The starting design is a nanobody modelled against an ATP-cone domain-containing protein from Clostridium. Its three binding loops and part of its framework lie across the target's helices and the adjoining loops.

Target sequence: MNIIKKDGRIEEFKIEKLSTSLSNAASDLNFTLNKSYINIIAKDVEETLKSIRKDNGKTSSYEVIGVVIDTLKNEKFSDVLRAYVKYRK

Starting nanobody: DVQLVESGGGLVQPGGSLRLSCAASGFTLAGYIVGWFRQAPGKEREFIGAIRWGLGKTYYEVSEKGRFTISRDNSKNTLYLQMNSLRPEDTAVYYCAAQQLGGGGPGKEYWGQGTLVTVSS

Here is the predicted structure of the unmutated complex.
């Protein structure tokens, strides 16, 4: 699965990169998230993206952000969400 | 008073089964990911699996090959680990850990003190 970035670049979706971004967002708020639990969230995001894009299609940075928001809202990740989104404008 | 307490560990013969419990007190597990970890002497801690409490969805490390099952009893605020077909390499201290995912709180990670499982003839 590939991501179309804001500047038009195309990048492979990697669970590890999403996990790092979420961990960094939490660290900006002085939280340390369990690595295994972050990986679970990242896998849920990947599964949702694959469900939406069944045909090996491309996704966008905006779609990834939207799926992250949806996934984290179910777990009340409001502050981590704000930090994650803040630097993706 | 917030704590997690594991129980159900002990000595079991190879091929046997055990069910571990992790009871939370002083808080509800809604809004948490709660999972099982283990650490054998001289080894790094291993992740076994977890549940996203509100969703009820479970996740497992593939290496366990379906021998372990995670479940919950929401009314008892308790997480379970059913371990079947136990082997000597399953000998370890088993821990549960909960982390609140909500941004309104401190994001603190709570750990139990552990329960020892020994698989030996």
């Amino acid at each position: 699965m590939n991501i179309i970035k804001k500047d038009g670049r195309i990048e492979e979706f990697k669970i590890e990169k999403l996990s790092t971004s979420l961990s960094n967002a939490a660290s900006d708020l002085n939280f340390t998230l369990n690595k295994s639990y972050i990986n679970i969230i990242a896998k849920d995001v990947e599964e949702t993206l694959k469900s939406i894009r069944k045909d090996n299609g491309k996704t966008s940075s905006y779609e990834v952000i939207g799926v992250v928001i949806d996934t984290l809202k179910n777990e009340k990740f409001s502050d981590v969400l704000r930090a994650y989104v803040k630097y993706r404008k | 008073d917030v704590q997690l307490v594991e129980s159900g560990g002990g000595l079991v013969q190879p091929g046997g089964s055990l069910r571990l419990s992790c009871a939370a007190s002083g808080f509800t597990l809604a809004g948490y990911i709660v999972g099982w970890f283990r650490q054998a002497p001289g080894k790094e801690r291993e992740f076994i699996g977890a549940i996203r409490w509100g969703l009820g969805k479970t996740y497992y490390e593939v290496s366990e090959k379906g021998r372990f099952t995670i479940s919950r009893d929401n009314s008892k605020n308790t997480l379970y680990l059913q371990m079947n077909s136990l082997r000597p390499e399953d000998t370890a201290v088993y821990y549960c850990a909960a982390q609140q995912l909500g941004g309104g709180g401190p994001g603190k990670e709570y750990w139990g003190q552990g329960t020892l499982v020994t698989v030996s003839s």

All structures and binding effects described here are computed, not measured. Numbering runs sequentially along each chain, not by an antibody scheme.

Target Y37 sits among nanobody I33, F37, A50 and Q99, while nanobody R52 and K57 in CDR2 meet an acidic patch. Each step mutates the parent, the best nanobody so far.

## Step 1: A50F and E109Q

Nanobody A50 rests against target Y37, and E109 hydrogen-bonds to target N34, so what follows from A50F with E109Q? The pair is predicted to destabilize the complex severely, leaving no reliable pose. Phenylalanine may crowd the tyrosine, though neither mutation is tested alone.

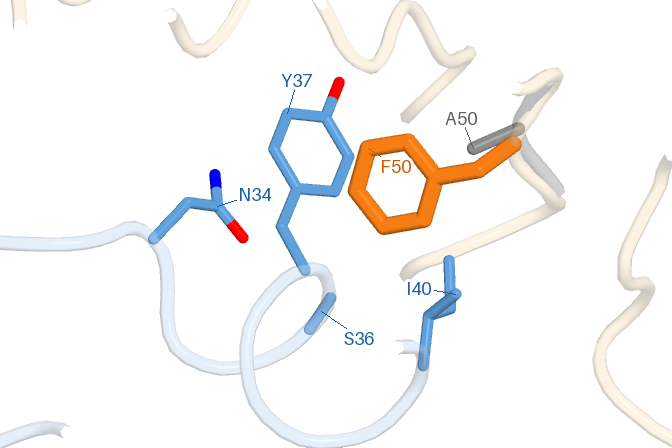
A50F is overlaid on the parent's pose, with the old side chain gray, the new one orange, and target N34, S36, Y37 and I40 blue. The close-ups each come from a single predicted structure, whose polar contacts are dashed; the text follows the consensus of the predictions, so the two can differ.

## Step 2: G104I and E109T

What if E109T changes that same partner of target N34, while G104I replaces a glycine grazing target D79? This is predicted to destabilize the complex, and the pose is uncertain. Threonine may be too short for the hydrogen bond, or isoleucine may constrain CDR3.

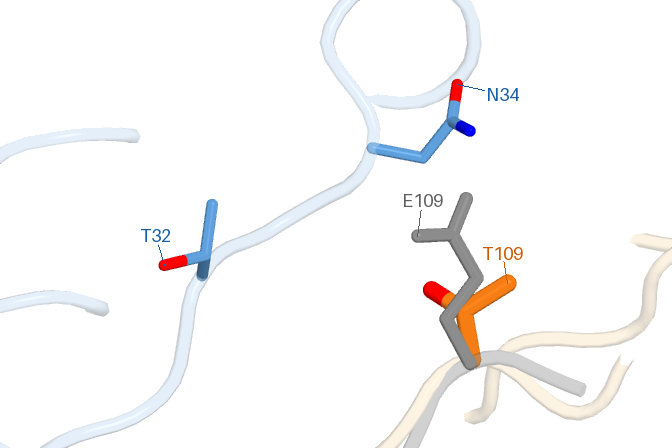
E109T is shown with target T32 and N34.

## Step 3: A50V and L101I

How do two conservative mutations fare, A50V against target Y37 and L101I against target I41 and F77? Together they are predicted to destabilize the complex greatly. No dependable pose emerges; both new side chains branch near the backbone, which may fit poorly here.

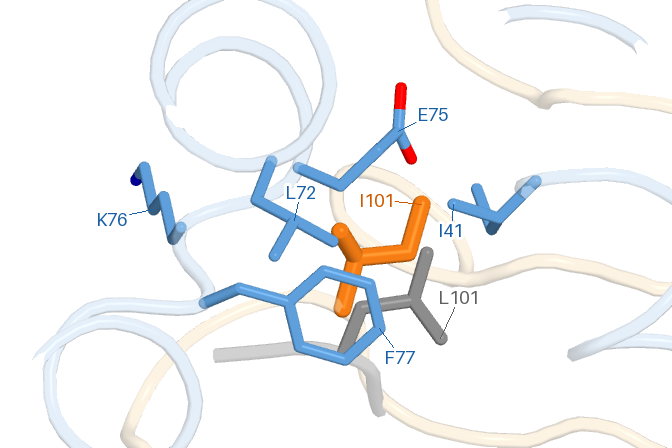
L101I is overlaid on the parent's pose near target I41 and F77.

## Step 4: A30S

Does A30S matter, at a CDR1 position with no lasting target contact? Predicted stability is essentially unchanged, and the parent stays. Serine finds no steady partner either, which probably explains why.

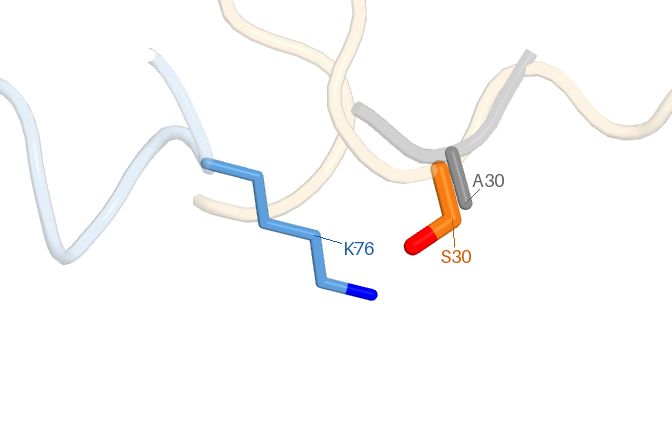
A30S is shown with target K76.

## Step 5: G35R and G102K

The backbone of nanobody G35 hydrogen-bonds to target Y37, and G102 skims target E75, K76 and F77. What do G35R and G102K do? They are predicted to destabilize the complex sharply. The pose is unresolved, but long, charged side chains may be hard to accommodate at these glycines.

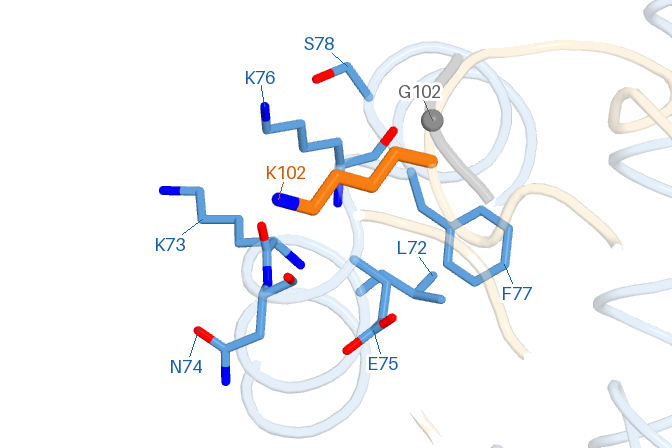
G102K is overlaid on the parent's pose near target E75, K76 and F77.

## Step 6: R52N

Nanobody R52 forms salt bridges with target D44 and E75, touches target I40 and I41, and bonds to the backbone of target T71. What happens with R52N? It is predicted to stabilize the complex greatly and is carried forward.

Asparagine bonds to the backbone of target E75, and nanobody L55 and K57 settle against that glutamate, although K57 loses target E47 and Y59 loses target D44. For all its contacts, the bulky arginine may have kept CDR2 from seating well.

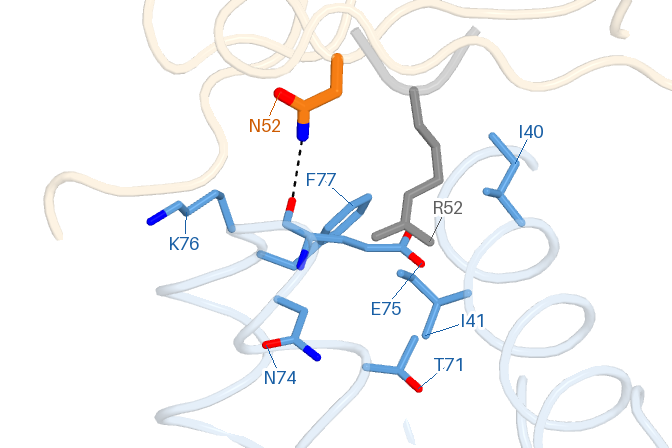
R52N is shown with target I40, I41, T71 and E75.

## Step 7: N52D and L101I

Nanobody N52 now holds the backbone of target E75, while L101 touches target F77 and pairs backbones with target S78 and D79. What about N52D with L101I? The combination is predicted to destabilize the complex heavily, with no trustworthy pose. Aspartate may be repelled by target E75, but L101I, shared with step 3, could also be responsible.

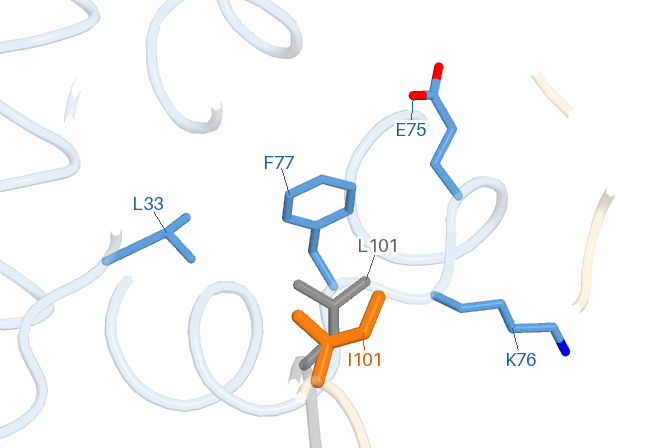
L101I is overlaid on the parent's pose near target L33 and F77.

## Step 8: L55S and G105N

Nanobody L55 lies against target E75 and K76, and G105 brushes target F31 and D79. Where do L55S and G105N lead? They are predicted to stabilize the complex, and both join the parent.

Nanobody S55 and N52 each gain a hydrogen bond to target E75, while N105 only grazes target D79. A more polar setting for the glutamate is a plausible reason, though the mutations are not separated.

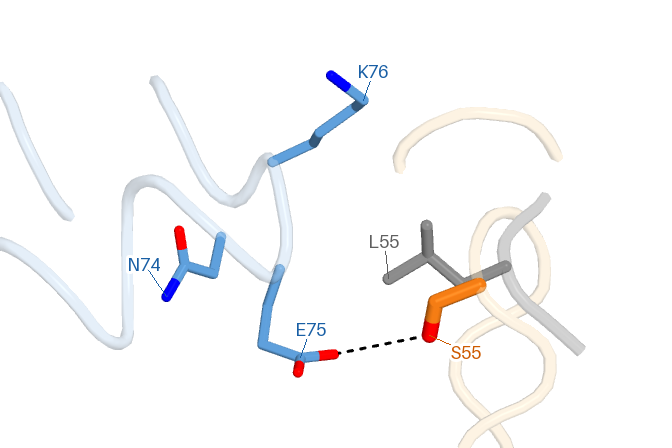
L55S is shown with target N74, E75 and K76.

## Step 9: Y59L and P106H

Nanobody Y59 contacts target I40 and D44 and hydrogen-bonds to target E75; P106 rests on target F31 and D79. What comes of Y59L with P106H? They are predicted to destabilize the complex strongly, and the pose becomes unclear. Losing either the tyrosine's hydroxyl or the proline's rigidity could contribute.

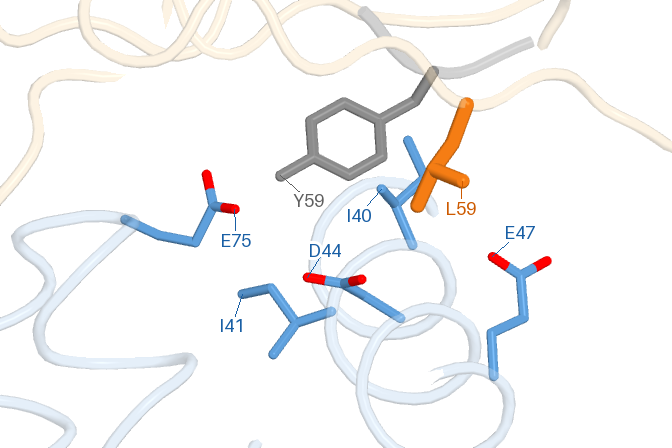
Y59L is shown with target I40, D44 and E75.

## Step 10: G35N and L101E

How does the complex respond to G35N, at the backbone bond to target Y37, plus L101E, where leucine meets target F77 and V80? The pair is predicted to destabilize it severely. No pose is convincing, but placing a charge against hydrophobic residues is probably costly.

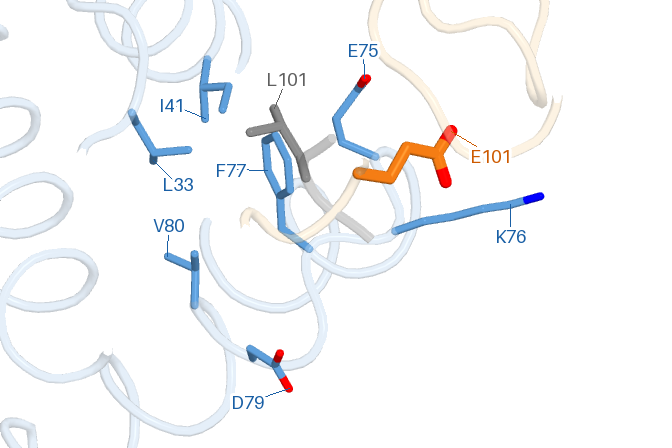
L101E is shown with target F77, D79 and V80.

## Step 11: G35F and A97N

Nanobody G35 and A97 both hydrogen-bond to target Y37 through their backbones, so what do G35F and A97N change? They are predicted to destabilize the complex.

The pose shifts: F35 meets target S36 and I40, N97 has no steady partner, and framework F37 and F47 lose target Y37. The added bulk likely displaces the tyrosine from its pocket.

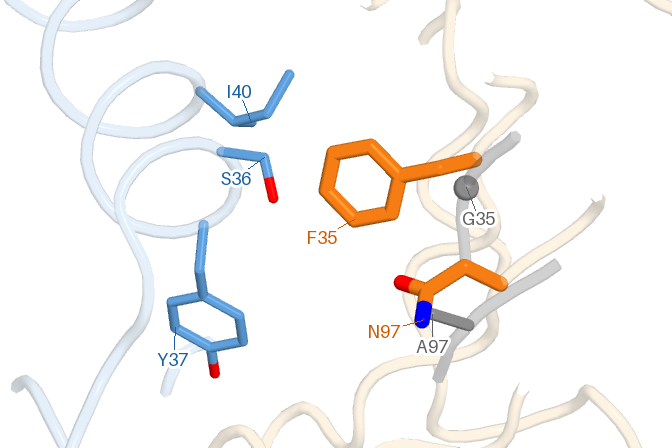
G35F and A97N are shown with target S36, Y37 and I40.

## Step 12: G104Y

What does G104Y do, now that this glycine's backbone bonds to target D79? It is predicted to destabilize the complex greatly. Tyrosine makes no lasting contact, suggesting that the bond needs a loop shape that glycine allows.

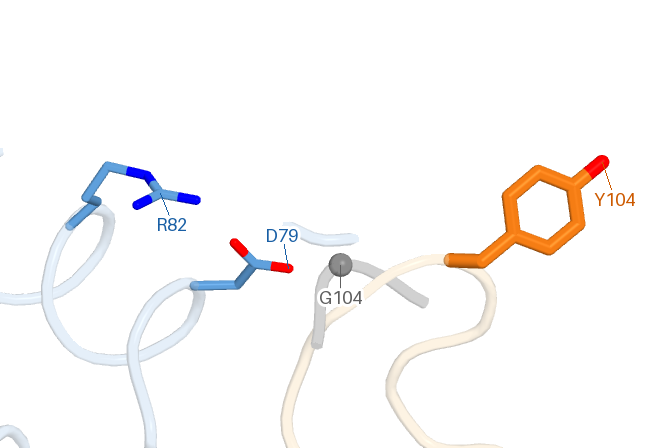
G104Y is shown with target D79 and R82.

## Step 13: K57S and G103S

Nanobody K57 forms salt bridges with target D44 and E75, and the G103 backbone bonds to target D79. How do K57S and G103S fare? They are predicted to destabilize the complex sharply, without a settled pose. Lost charge pairing or an altered CDR3 turn could explain it.

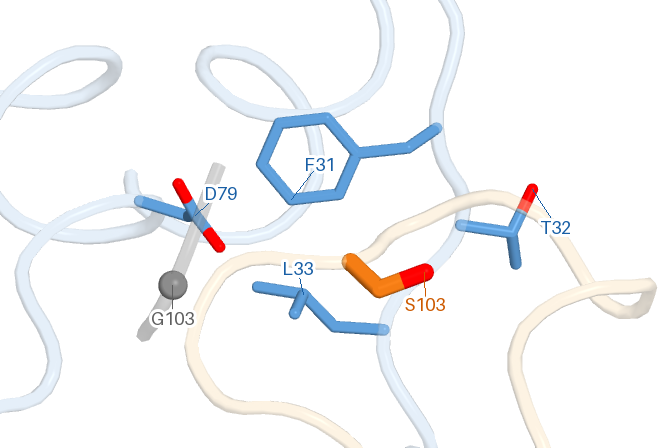
G103S is overlaid on the parent's pose near target F31 and D79.

## Step 14: K57S

And K57S alone, at those same salt bridges? It too is predicted to destabilize the complex strongly. Serine holds no target residue, and framework E61 loses its salt bridge to target K43. The lysine's reach and charge appear important, and its loss could suffice to explain step 13.

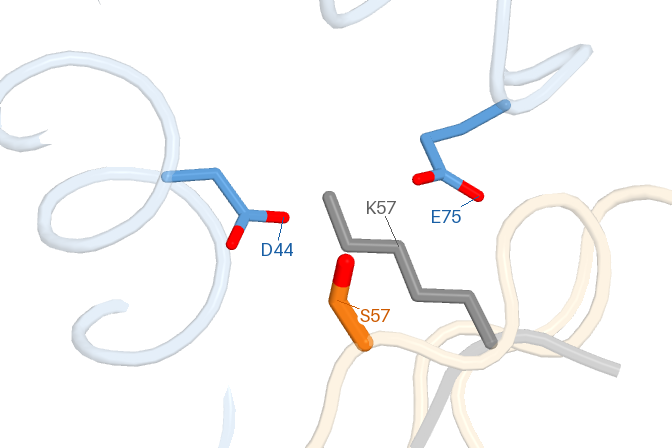
K57S is shown with target D44 and E75.

## Step 15: P106G

What is the effect of P106G, where proline leans on target F31 and D79? This single mutation is predicted to destabilize the complex severely. Glycine only brushes those residues, so the ring probably supplies both contact surface and loop stiffness.

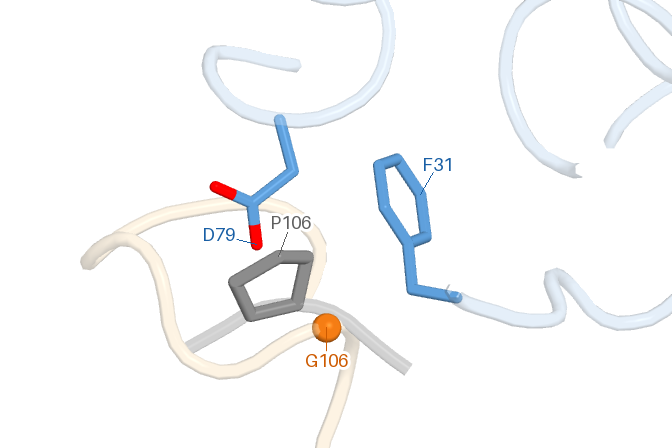
P106G is shown with target F31 and D79.

## Step 16: N52A and Q100D

Nanobody N52 hydrogen-bonds to target E75 and touches target F77, whereas Q100 has no steady partner. What do N52A and Q100D bring? They are predicted to stabilize the complex, and both are kept.

A52 nestles against target E75 and F77, while nanobody L101 and G102 gain backbone bonds to target V80 and S78, respectively. This closer fit may outweigh lost polar bonds to target E75 and the like charges of D100 and target D79. Neither mutation can be credited alone.

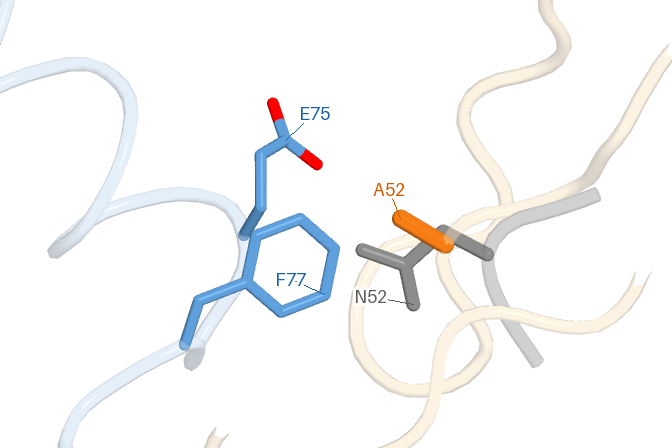
N52A is shown with target E75 and F77.

## Step 17: Q99L

Nanobody Q99 bonds to the backbone of target T32 and N34 and touches target L33 and Y37. How does the similarly sized Q99L compare? It is predicted to destabilize the complex greatly, with no reliable pose. Leucine's side chain cannot form hydrogen bonds, which is the likely cost.

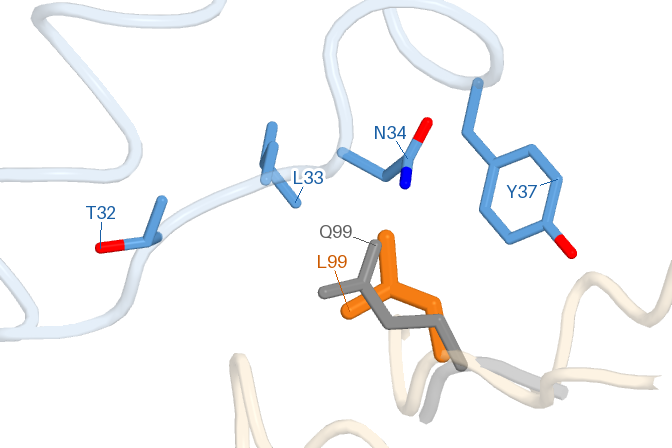
Q99L is shown with target T32, L33, N34 and Y37.

## Step 18: G31D and A98M

Nanobody G31 only skims target K76 and F77, as A98 does target Y37. What follows from G31D with A98M? They are predicted to destabilize the complex heavily, and the pose is undetermined. Such faint contacts do not explain so large an effect.

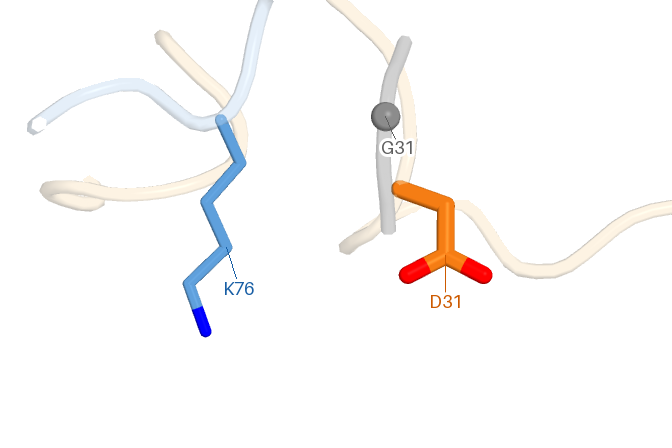
G31D is overlaid on the parent's pose near target K76.

## What this target wants

The best of the series comes from step 16. It differs from the start by R52A, L55S, Q100D and G105N, and is predicted to form a far more stable complex, with a confidently modelled interface.

Final nanobody: DVQLVESGGGLVQPGGSLRLSCAASGFTLAGYIVGWFRQAPGKEREFIGAIAWGSGKTYYEVSEKGRFTISRDNSKNTLYLQMNSLRPEDTAVYYCAAQDLGGGNPGKEYWGQGTLVTVSS

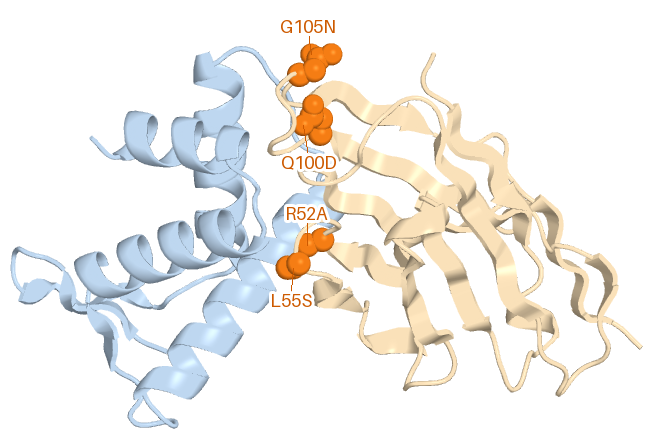
The final complex shows the target in pale blue and the nanobody in pale orange, with side chains that differ from the start as orange spheres.

The predictions favor a pocket for target Y37, walled by nanobody I33, F37 and F47 and kept open by small residues at 35, 50 and 97. Beside it, they favor glutamine at 99 to hold the target's T32 to N34 loop, with nanobody E109 retained. In CDR2, they prefer small, uncharged residues at 52 and 55 near target E75, lysine at 57 reaching target D44, and the existing tyrosine at 59. In CDR3, the favored design has leucine at 101 against target F77 and V80, glycines at 102 to 104 running past target S78 and D79, and proline at 106 against target F31.

The predictions disfavor arginine at 52, serine at 57, leucine at 99, tyrosine at 104 and glycine at 106, each on the evidence of a single mutation. Bulk in the tyrosine pocket and acidic residues at 52 or 101 also look unfavorable, though that evidence comes only from paired mutations.